# Nanobody design against ribonuclease P protein component

The target is the ribonuclease P protein component from Membranihabitans.

Target sequence: MNADFHFRKNEKLKDPSAIESLFENGRKVQHYPLLFIYGALPSTAETVEADYRCAFTVSKRKFRKATDRNRIKRLMREAYRLQKHLLYQNLQAQHISQMGIVVLYLGKEIPEYKVIFDSVNRFILKFSKP

Starting nanobody, numbered sequentially along the chain: QVQLQESGGGLVQPGGSLRLSCAASGSVISINVMGWYRQAPGKQREQVATIILEDLKFYADSVKGRFTISRDNAKNTVYLQMNSLKPEDTAVYYCNAPGDGGPDDDGESWGQGTQVTVSS

The predicted pose of the binder on its target:
């Protein structure tokens, strides 16, 4: 399998109604300092190809500087980017062909990258067994 | 491991109000994300409200404008203020928190539930 580590446009979750639906109806799992909210994407039932989309969120109230929020988002995005192929393999093995994911930072301080990387890994491993 | 205890349910007339409480004990980190669900007889459990941190609040369409989720971090407690209650709100209400983030603990925590009955 050729690993494409780019986080591409079709892997980004941008639709506001899809994001709102995930917050209202999605499954939630916490691997502190990250919260993962996930569920079905709004129907594009005509496509049969895998469709996995992810968004990254940092609270403006907890982190008032945009530079801090962007720094935390970059850490989350990088951790996801490097591990997403394992997630896709696990989801496909479970016959899950589509998923929307929102990753939200719960911490109070700017985190170390390793902590973020490990939390993303734990989320991915949730899907390694049926 | 988080332990959750609901309280505040009861019998109320249509248009009335109730305030549910969910006290969390154990892992304090797990209370950053808490939600309220409900299950009416013969129906699937549905999400009612979620609070993330102090200020991110989400509601099912059926309760928007009538229900308010809030938290008191000093007491490790989340509240659901339910106003303008309707018979359709009759259900067992459950408090929920995601797993506590341990490597071997992916399970959600649920309270035992509190009955809310809105007389028709």
């Amino acid at each position: 399998m050729n690993a494409d580590f780019h986080f591409r446009k079709n892997e980004k979750l941008k639709d506001p109604s899809a994001i709102e639906s995930l917050f209202e109806n999605g499954r939630k799992v916490q691997h502190y300092p990250l919260l993962f909210i996930y569920g079905a994407l709004p129907s594009t039932a005509e496509t049969v190809e895998a469709d996995y989309r992810c968004a990254f969120t940092v609270s403006k109230r907890k982190f008032r500087k945009a530079t801090d929020r962007n720094r935390i988002k970059r850490l989350m995005r990088e951790a996801y980017r490097l591990q997403k192929h394992l997630l896709y393999q696990n989801l496909q093995a479970q016959h899950i062909s589509q998923m929307g994911i929102v990753v939200l930072y719960l911490g109070k301080e700017i985190p170390e990258y390793k902590v973020i990387f490990d939390s993303v890994n734990r989320f991915i491993l949730k899907f390694s067994k049926p | 491991q988080v332990q959750l205890q609901e309280s505040g349910g009861g019998l109320v007339q249509p248009g009335g109000s109730l305030r549910l409480s969910c006290a969390a004990s154990g892992s304090v980190i797990s209370i950053n994300v808490m939600g309220w669900y409900r299950q009416a007889p013969g129906k699937q459990r549905e999400q009612v409200a979620t609070i993330i941190l102090e200020d991110l609040k989400f509601y099912a369409d059926s309760v928007k404008g009538r229900f308010t989720i809030s938290r008191d971090n000093a007491k490790n407690t989340v509240y659901l203020q339910m106003n303008s209650l309707k018979p359709e709100d009759t259900a067992v209400y459950y408090c929920n928190a995601p797993g506590d983030g341990g490597p071997d603990d992916d399970g959600e925590s649920w309270g035992q539930g509190t009955q809310v009955t809105v007389s028709s």

All structures here are computed, and every effect on binding is inferred from those models rather than measured.

## Trial 1: Threonine in place of Ile29, tryptophan in place of Asn32

With threonine in place of Ile29 and tryptophan in place of Asn32, both in CDR1, the nanobody is expected to be a much weaker binder. Originally, Ile29 rests against target Tyr32 and Asn32 against target Leu106. The variant cannot be placed reliably on the target. Lost nonpolar surface or crowding by tryptophan could be responsible, and the starting design remains the current lead.

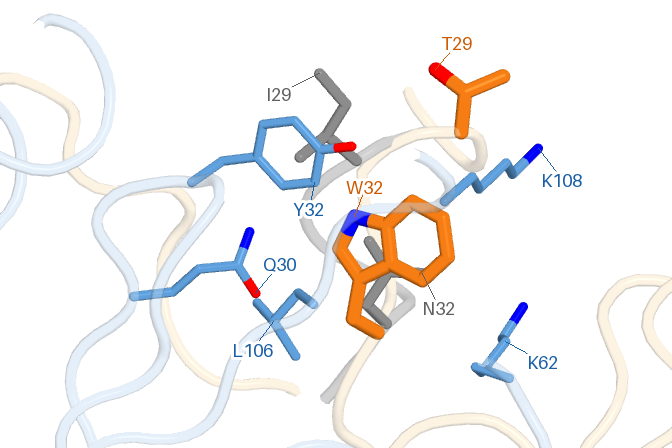
Threonine at 29 and tryptophan at 32 near target Tyr32 and Leu106, with old side chains gray, new ones orange and target residues blue. The close-ups each come from a single predicted structure, whose polar contacts are dashed; the discussion ignores those that don't recur across predictions.

## Trial 2: Valine in place of Leu53

Valine in place of Leu53, in CDR2, reduces predicted binding. Leucine lies against target Lys62 and Leu106, whereas the valine variant has no dependable binding pose. The shorter side chain may fail to span that gap, and leucine stays.

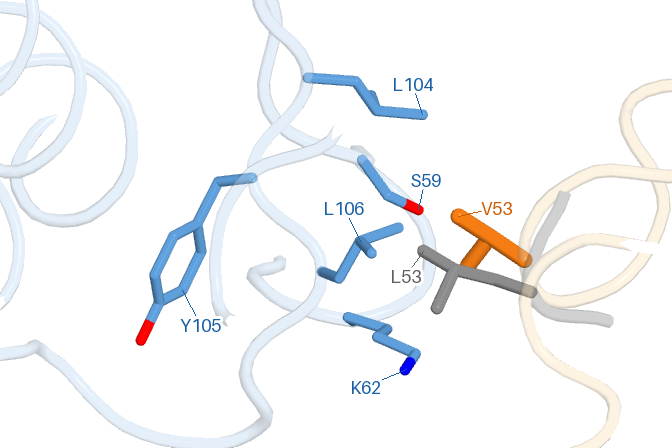
Valine in place of Leu53, near target Lys62 and Leu106.

## Trial 3: Arginine in place of Pro98

Predicted binding falls sharply with arginine in place of Pro98 in CDR3. The proline sits against target Lys28, and the variant's placement is uncertain. Arginine brings positive charge toward a lysine and removes a ring that restrains the loop, either of which could hurt. Proline is retained.

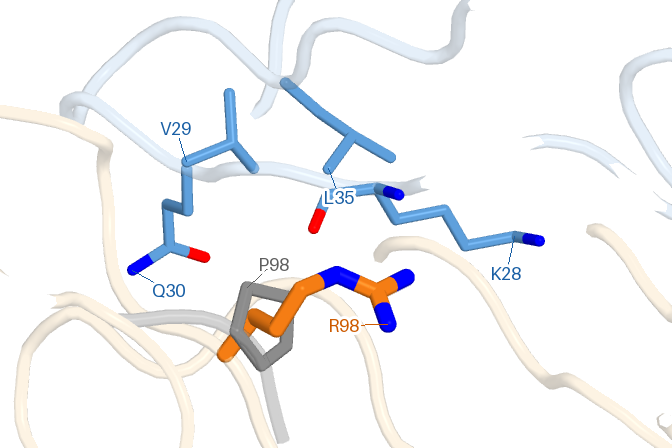
Arginine in place of Pro98, laid onto the earlier pose near target Lys28 and Gln30.

## Trial 4: Methionine in place of Leu56

Methionine in place of Leu56, in CDR2, is expected to make a stronger binder. Leucine only grazes target Leu104, while methionine settles against both Leu104 and Phe23. Its longer, flexible side chain probably fits this hydrophobic patch better. This variant becomes the current lead.

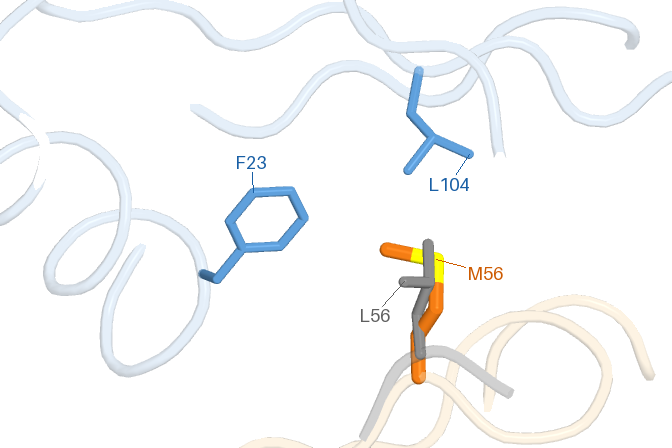
Methionine in place of Leu56, beside target Phe23 and Leu104.

## Trial 5: Glutamine in place of Asp100 and Gly101

Glutamine in place of both Asp100 and Gly101, in CDR3, leaves predicted binding essentially unchanged. Before, Asp100 brushes target Gln30 and Gly101 forms a backbone hydrogen bond with it. Afterward, Gln100 lightly touches target Gln30 and Tyr32, and Gln101 skims His31 and Arg122. Binder Ile29 also loses its contact with target Tyr32. The loop seems to tolerate these neutral side chains, but neither is adopted.

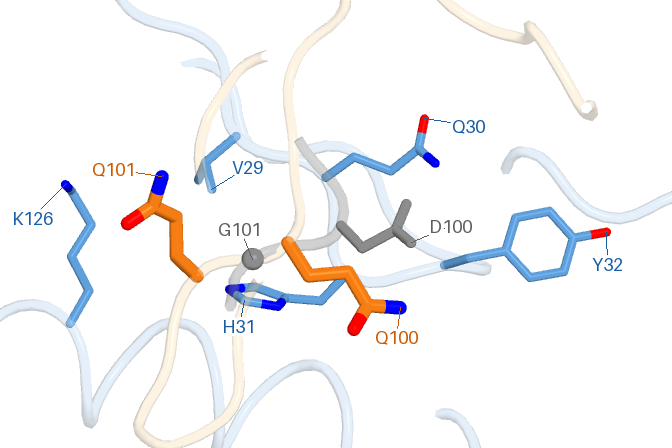
Glutamines at 100 and 101, near target Gln30, His31 and Tyr32.

## Trial 6: Asparagine in place of Leu53

The nanobody is expected to be a weaker binder with asparagine in place of Leu53. Asparagine still meets target Lys62 but loses Leu106, plausibly because a polar amide is a poor partner for leucine. Elsewhere, binder Asn32 replaces Ile29 against target Tyr32, and the salt bridge from binder Asp55 to target Arg61 disappears. The current lead stands.

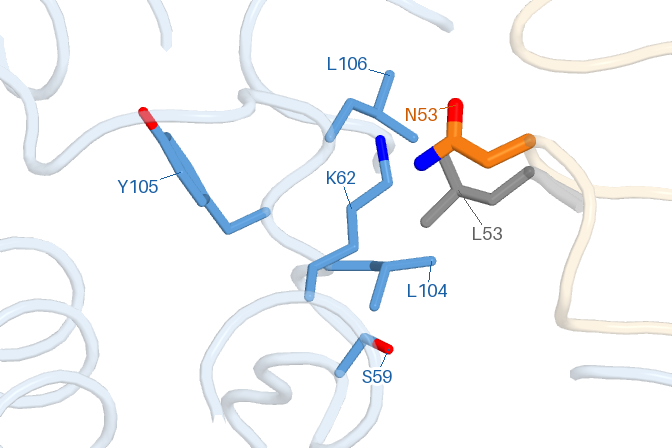
Asparagine in place of Leu53, near target Lys62 and Leu106.

## Trial 7: Glutamate in place of Leu53

With glutamate in place of Leu53, predicted binding is reduced. Glutamate keeps the contacts with target Lys62 and Leu106 and adds a salt bridge to the lysine, while binder Ile29 leaves target Tyr32. The bridge may not repay the cost of putting a charge beside a hydrophobic residue. Leucine is kept.

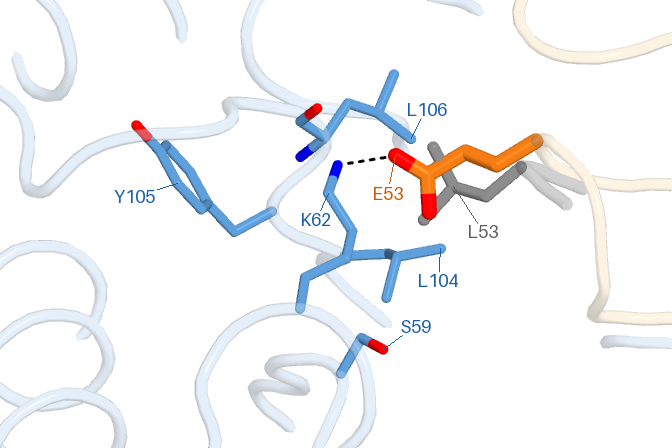
Glutamate in place of Leu53, with target Lys62 and Leu106.

## Trial 8: Glutamine in place of Asp55

Glutamine in place of Asp55, in CDR2, makes little difference to predicted binding. It still lies against target Arg61 but cannot form aspartate's salt bridge. A new bridge appears between binder Asp106 and target Lys126, so either the original is dispensable or its loss is offset. The mutation is not carried forward.

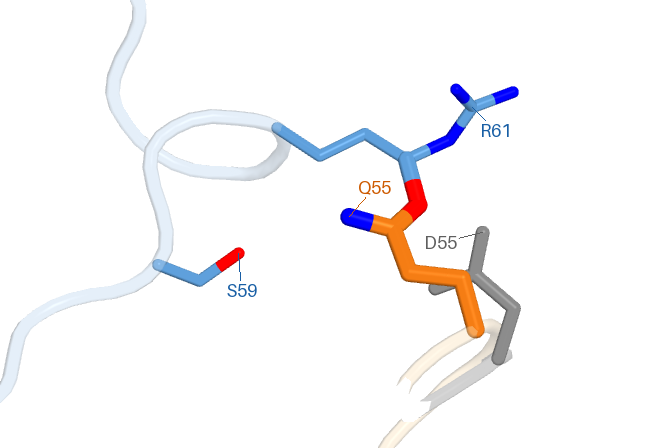
Glutamine in place of Asp55, near target Ser59 and Arg61.

## Trial 9: Asparagine in place of Tyr59

Predicted binding holds steady with asparagine in place of Tyr59 in CDR2. Both residues make only glancing contact with target Glu24, suggesting a peripheral position. Binder Gly99 gains a backbone hydrogen bond with target Gln30, to no evident benefit, and tyrosine stays.

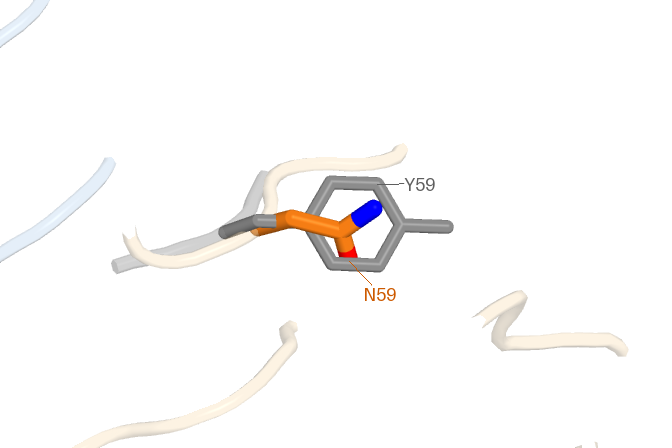
Asparagine in place of Tyr59, with no target residue close enough to draw.

## Trial 10: Serine in place of Gly99, asparagine in place of Asp100

Serine in place of Gly99 and asparagine in place of Asp100 leave predicted binding about the same. The original CDR3 residues only brush target Gln30. Ser99 now bonds to it backbone to backbone, and Asn100 also forms a hydrogen bond with it. Such bonds may merely replace bonds to water, and the current lead is retained.

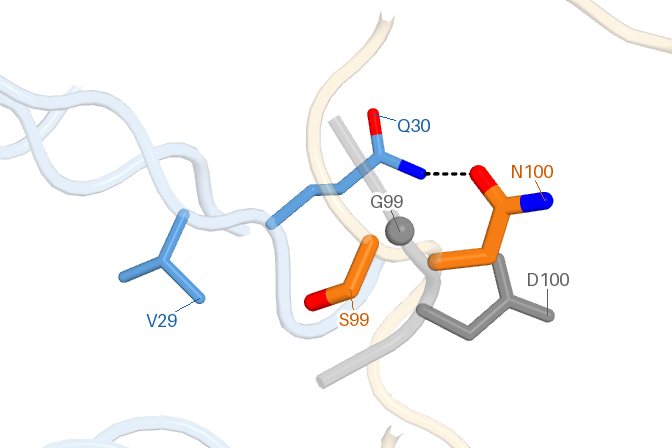
Serine at 99 and asparagine at 100, beside target Val29 and Gln30.

## Trial 11: Arginine in place of Ile29, glycine in place of Phe58

A weaker binder is expected from arginine in place of Ile29 together with glycine in place of Phe58. Ile29 rests on target Tyr32, and Phe58, in CDR2, covers target Phe23 and Glu24. Neither replacement keeps a lasting contact. Lost nonpolar packing is the likely cause, though the blame cannot be divided between the mutations. Both are dropped.

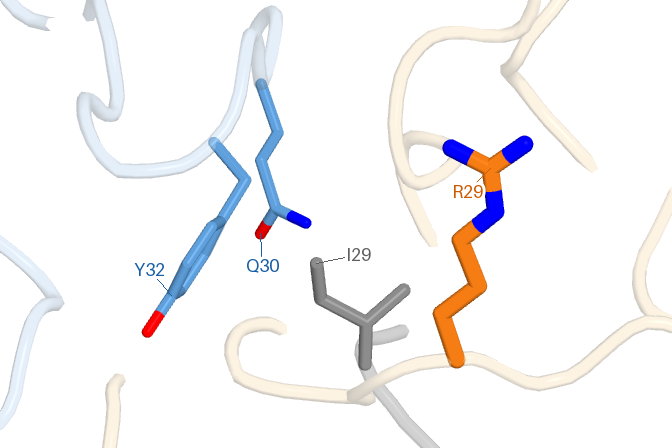
Arginine in place of Ile29, near target Gln30 and Tyr32.

## Trial 12: Threonine in place of Val28, tyrosine in place of Asp104

Threonine in place of Val28 in CDR1 and tyrosine in place of Asp104 in CDR3 together improve predicted binding. Binder position 28 has no consistent target contact before or after. Asp104 has none either, but Tyr104 reaches target Lys129, where an aromatic ring can lie along the lysine's carbon chain. Binder Asp100 also gains a hydrogen bond to the backbone of target Tyr32. Neither mutation is tested alone, so credit goes to the pair, and both enter the current lead.

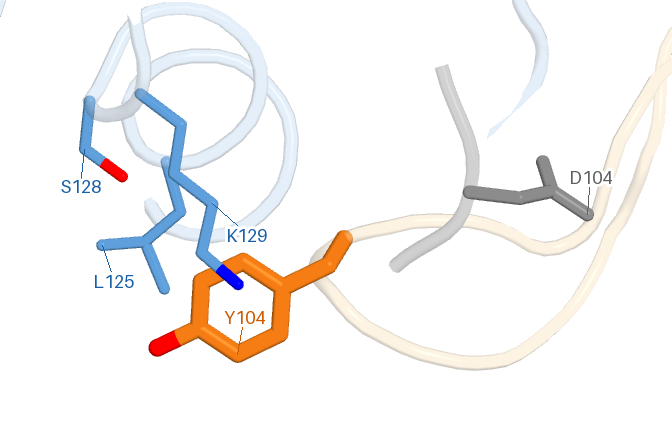
Tyrosine in place of Asp104 near target Leu125, Ser128 and Lys129, with the old binder laid onto the new pose.

## Trial 13: Aspartate in place of Gly101

Predicted binding is reduced by aspartate in place of Gly101. In the current lead, the glycine backbone forms a hydrogen bond with target Arg122, whereas aspartate holds no persistent contact. Glutamine was tolerated here in an earlier double mutant, so added charge in an already acidic loop may matter more than size. Glycine stays.

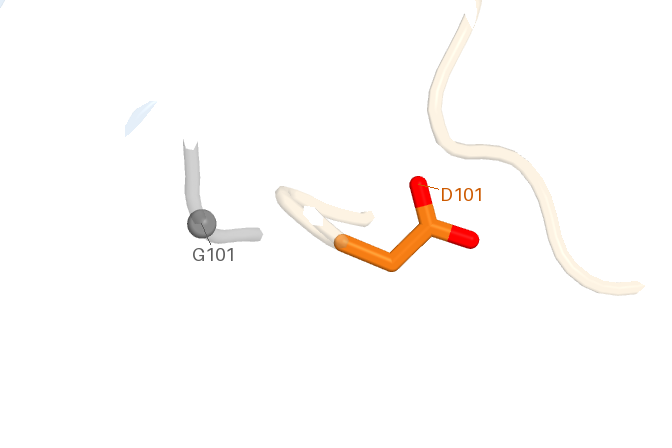
Aspartate in place of Gly101, with the old binder laid onto the new pose and no target residue close enough to draw.

## Trial 14: Leucine in place of Tyr59, aspartate in place of Pro98

With leucine in place of Tyr59 and aspartate in place of Pro98, the design is expected to be a far weaker binder. Tyr59 only skims target Glu24 and Pro98 lies against target Lys28, but the variant yields no trustworthy pose. Earlier trials make the proline the likelier cause, without proving it. Since opposite charges both accompany large losses at 98, the ring's shape or rigidity may be what counts. Neither mutation is kept.

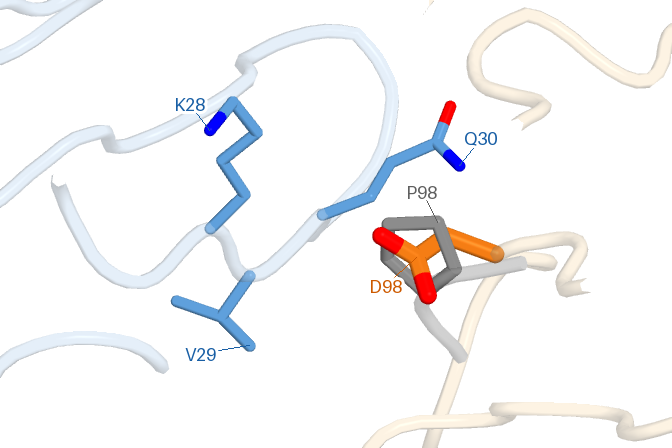
Aspartate in place of Pro98, near target Lys28, Val29 and Gln30.

## Trial 15: Isoleucine in place of Leu53, tyrosine in place of Asp55

Isoleucine in place of Leu53, combined with tyrosine in place of Asp55, greatly reduces predicted binding. Isoleucine still contacts target Lys62 and Leu106, and tyrosine meets Arg61 without the salt bridge. Glutamine gave up that bridge at little cost, so the contacts do not explain so large a drop. Isoleucine's branching or tyrosine's bulk may strain CDR2, and both are set aside.

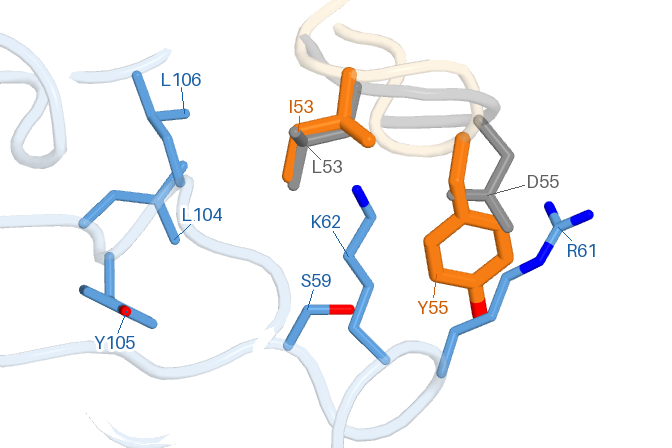
Isoleucine at 53 and tyrosine at 55, near target Arg61, Lys62 and Leu106.

## Trial 16: Leucine in place of Gly99

The nanobody is expected to be a stronger binder with leucine in place of Gly99. Like glycine, leucine only grazes target Gln30, and the gains lie elsewhere. Binder Asn32 and Asp100 form hydrogen bonds with Gln30, and Asp100 also settles against target His31. Leucine may steady CDR3 in a shape that suits this stretch of the target, which the earlier serine and asparagine pair perhaps did not. The variant becomes the current lead.

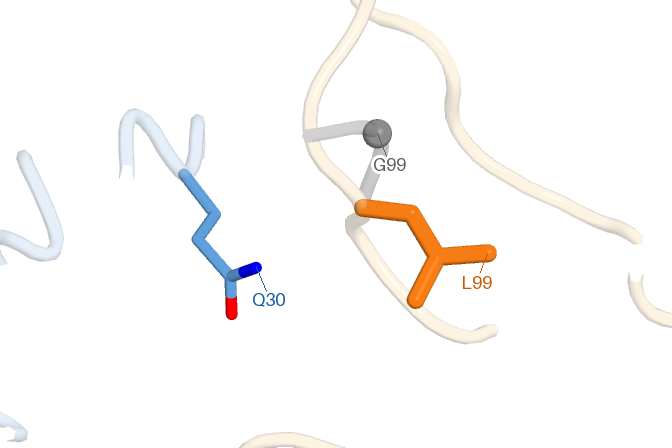
Leucine in place of Gly99, near target Gln30.

## Trial 17: Serine in place of Ile52

Serine in place of Ile52, in CDR2, causes a steep fall in predicted binding. Isoleucine nestles among target Phe23, Leu35 and Leu104, while the small, polar serine holds none of them. The pose shifts, pulling binder Leu53 off target Lys62 and Leu106, and binder Asp55 off Arg61. Ile52 appears to anchor the loop and is retained.

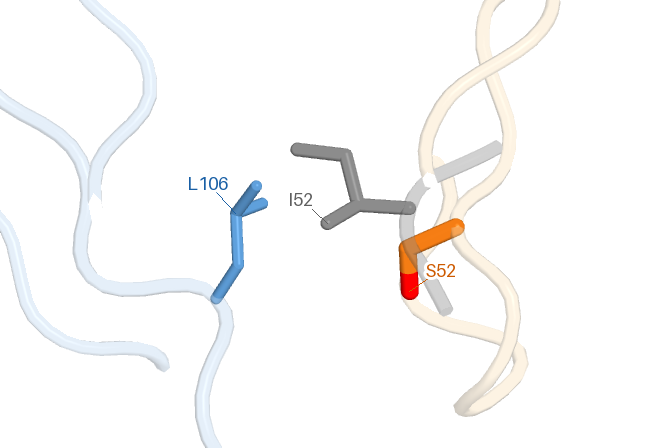
Serine in place of Ile52 near target Leu106, with the old binder laid onto the new pose.

## Trial 18: Aspartate in place of Phe58

Aspartate in place of Phe58 is expected to give a much weaker binder. It still touches target Phe23 but loses Glu24. Removing the ring probably sacrifices aromatic packing, as with glycine earlier, and the new negative charge may also be repelled by Glu24. Phenylalanine stays.

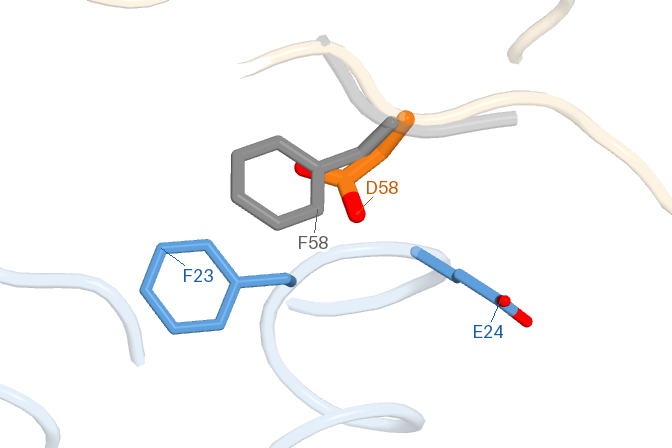
Aspartate in place of Phe58, beside target Phe23 and Glu24.

## The final design

The best design overall comes from trial 16 and carries Thr28, Met56, Leu99 and Tyr104. Its interface is modelled with confidence, and it is expected to be a much stronger binder than the starting nanobody.

Final sequence: QVQLQESGGGLVQPGGSLRLSCAASGSTISINVMGWYRQAPGKQREQVATIILEDMKFYADSVKGRFTISRDNAKNTVYLQMNSLKPEDTAVYYCNAPLDGGPYDDGESWGQGTQVTVSS

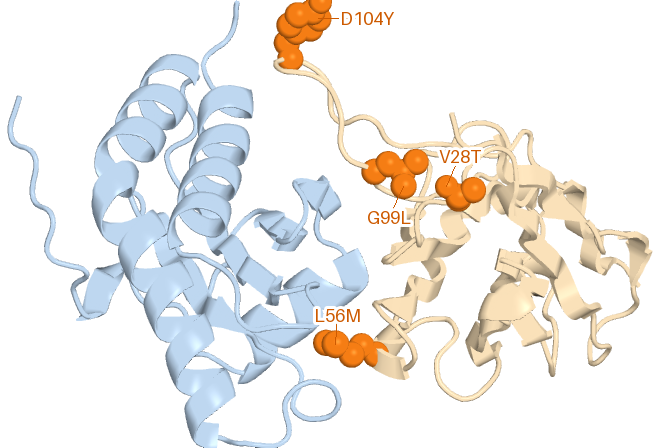
The final complex, with the target pale blue, the binder pale orange and the side chains that differ from the start as orange spheres.

## What this target wants from a binder

The predictions favor a hydrophobic CDR2 against target Phe23, Leu35, Leu104 and Leu106. Binder Ile52 anchors it, Met56 extends the packing, and Phe58 supplies an aromatic ring by target Phe23 and Glu24. Position 53 prefers leucine to every alternative tried, while 55 accepts aspartate or glutamine beside target Arg61.

In CDR3, the models favor Pro98 against target Lys28, leucine at 99 and an uncharged residue at 101, with Asp100 forming hydrogen bonds to target Gln30 and the Tyr32 backbone. Thr28 and Tyr104 are favored as a pair, although the tyrosine's contact with target Lys129 is not evident in the final model. Salt bridges from binder Lys64 to target Glu20 and Glu24, and from binder Asp106 to target Lys126, are present but not directly tested.

The predictions argue against small or polar replacements at 52 and 53, losing the ring at 58 or 98, and aspartate at 101. An added salt bridge or hydrogen bond does not by itself improve predicted binding, and the models give no reason to trade hydrophobic fit for one.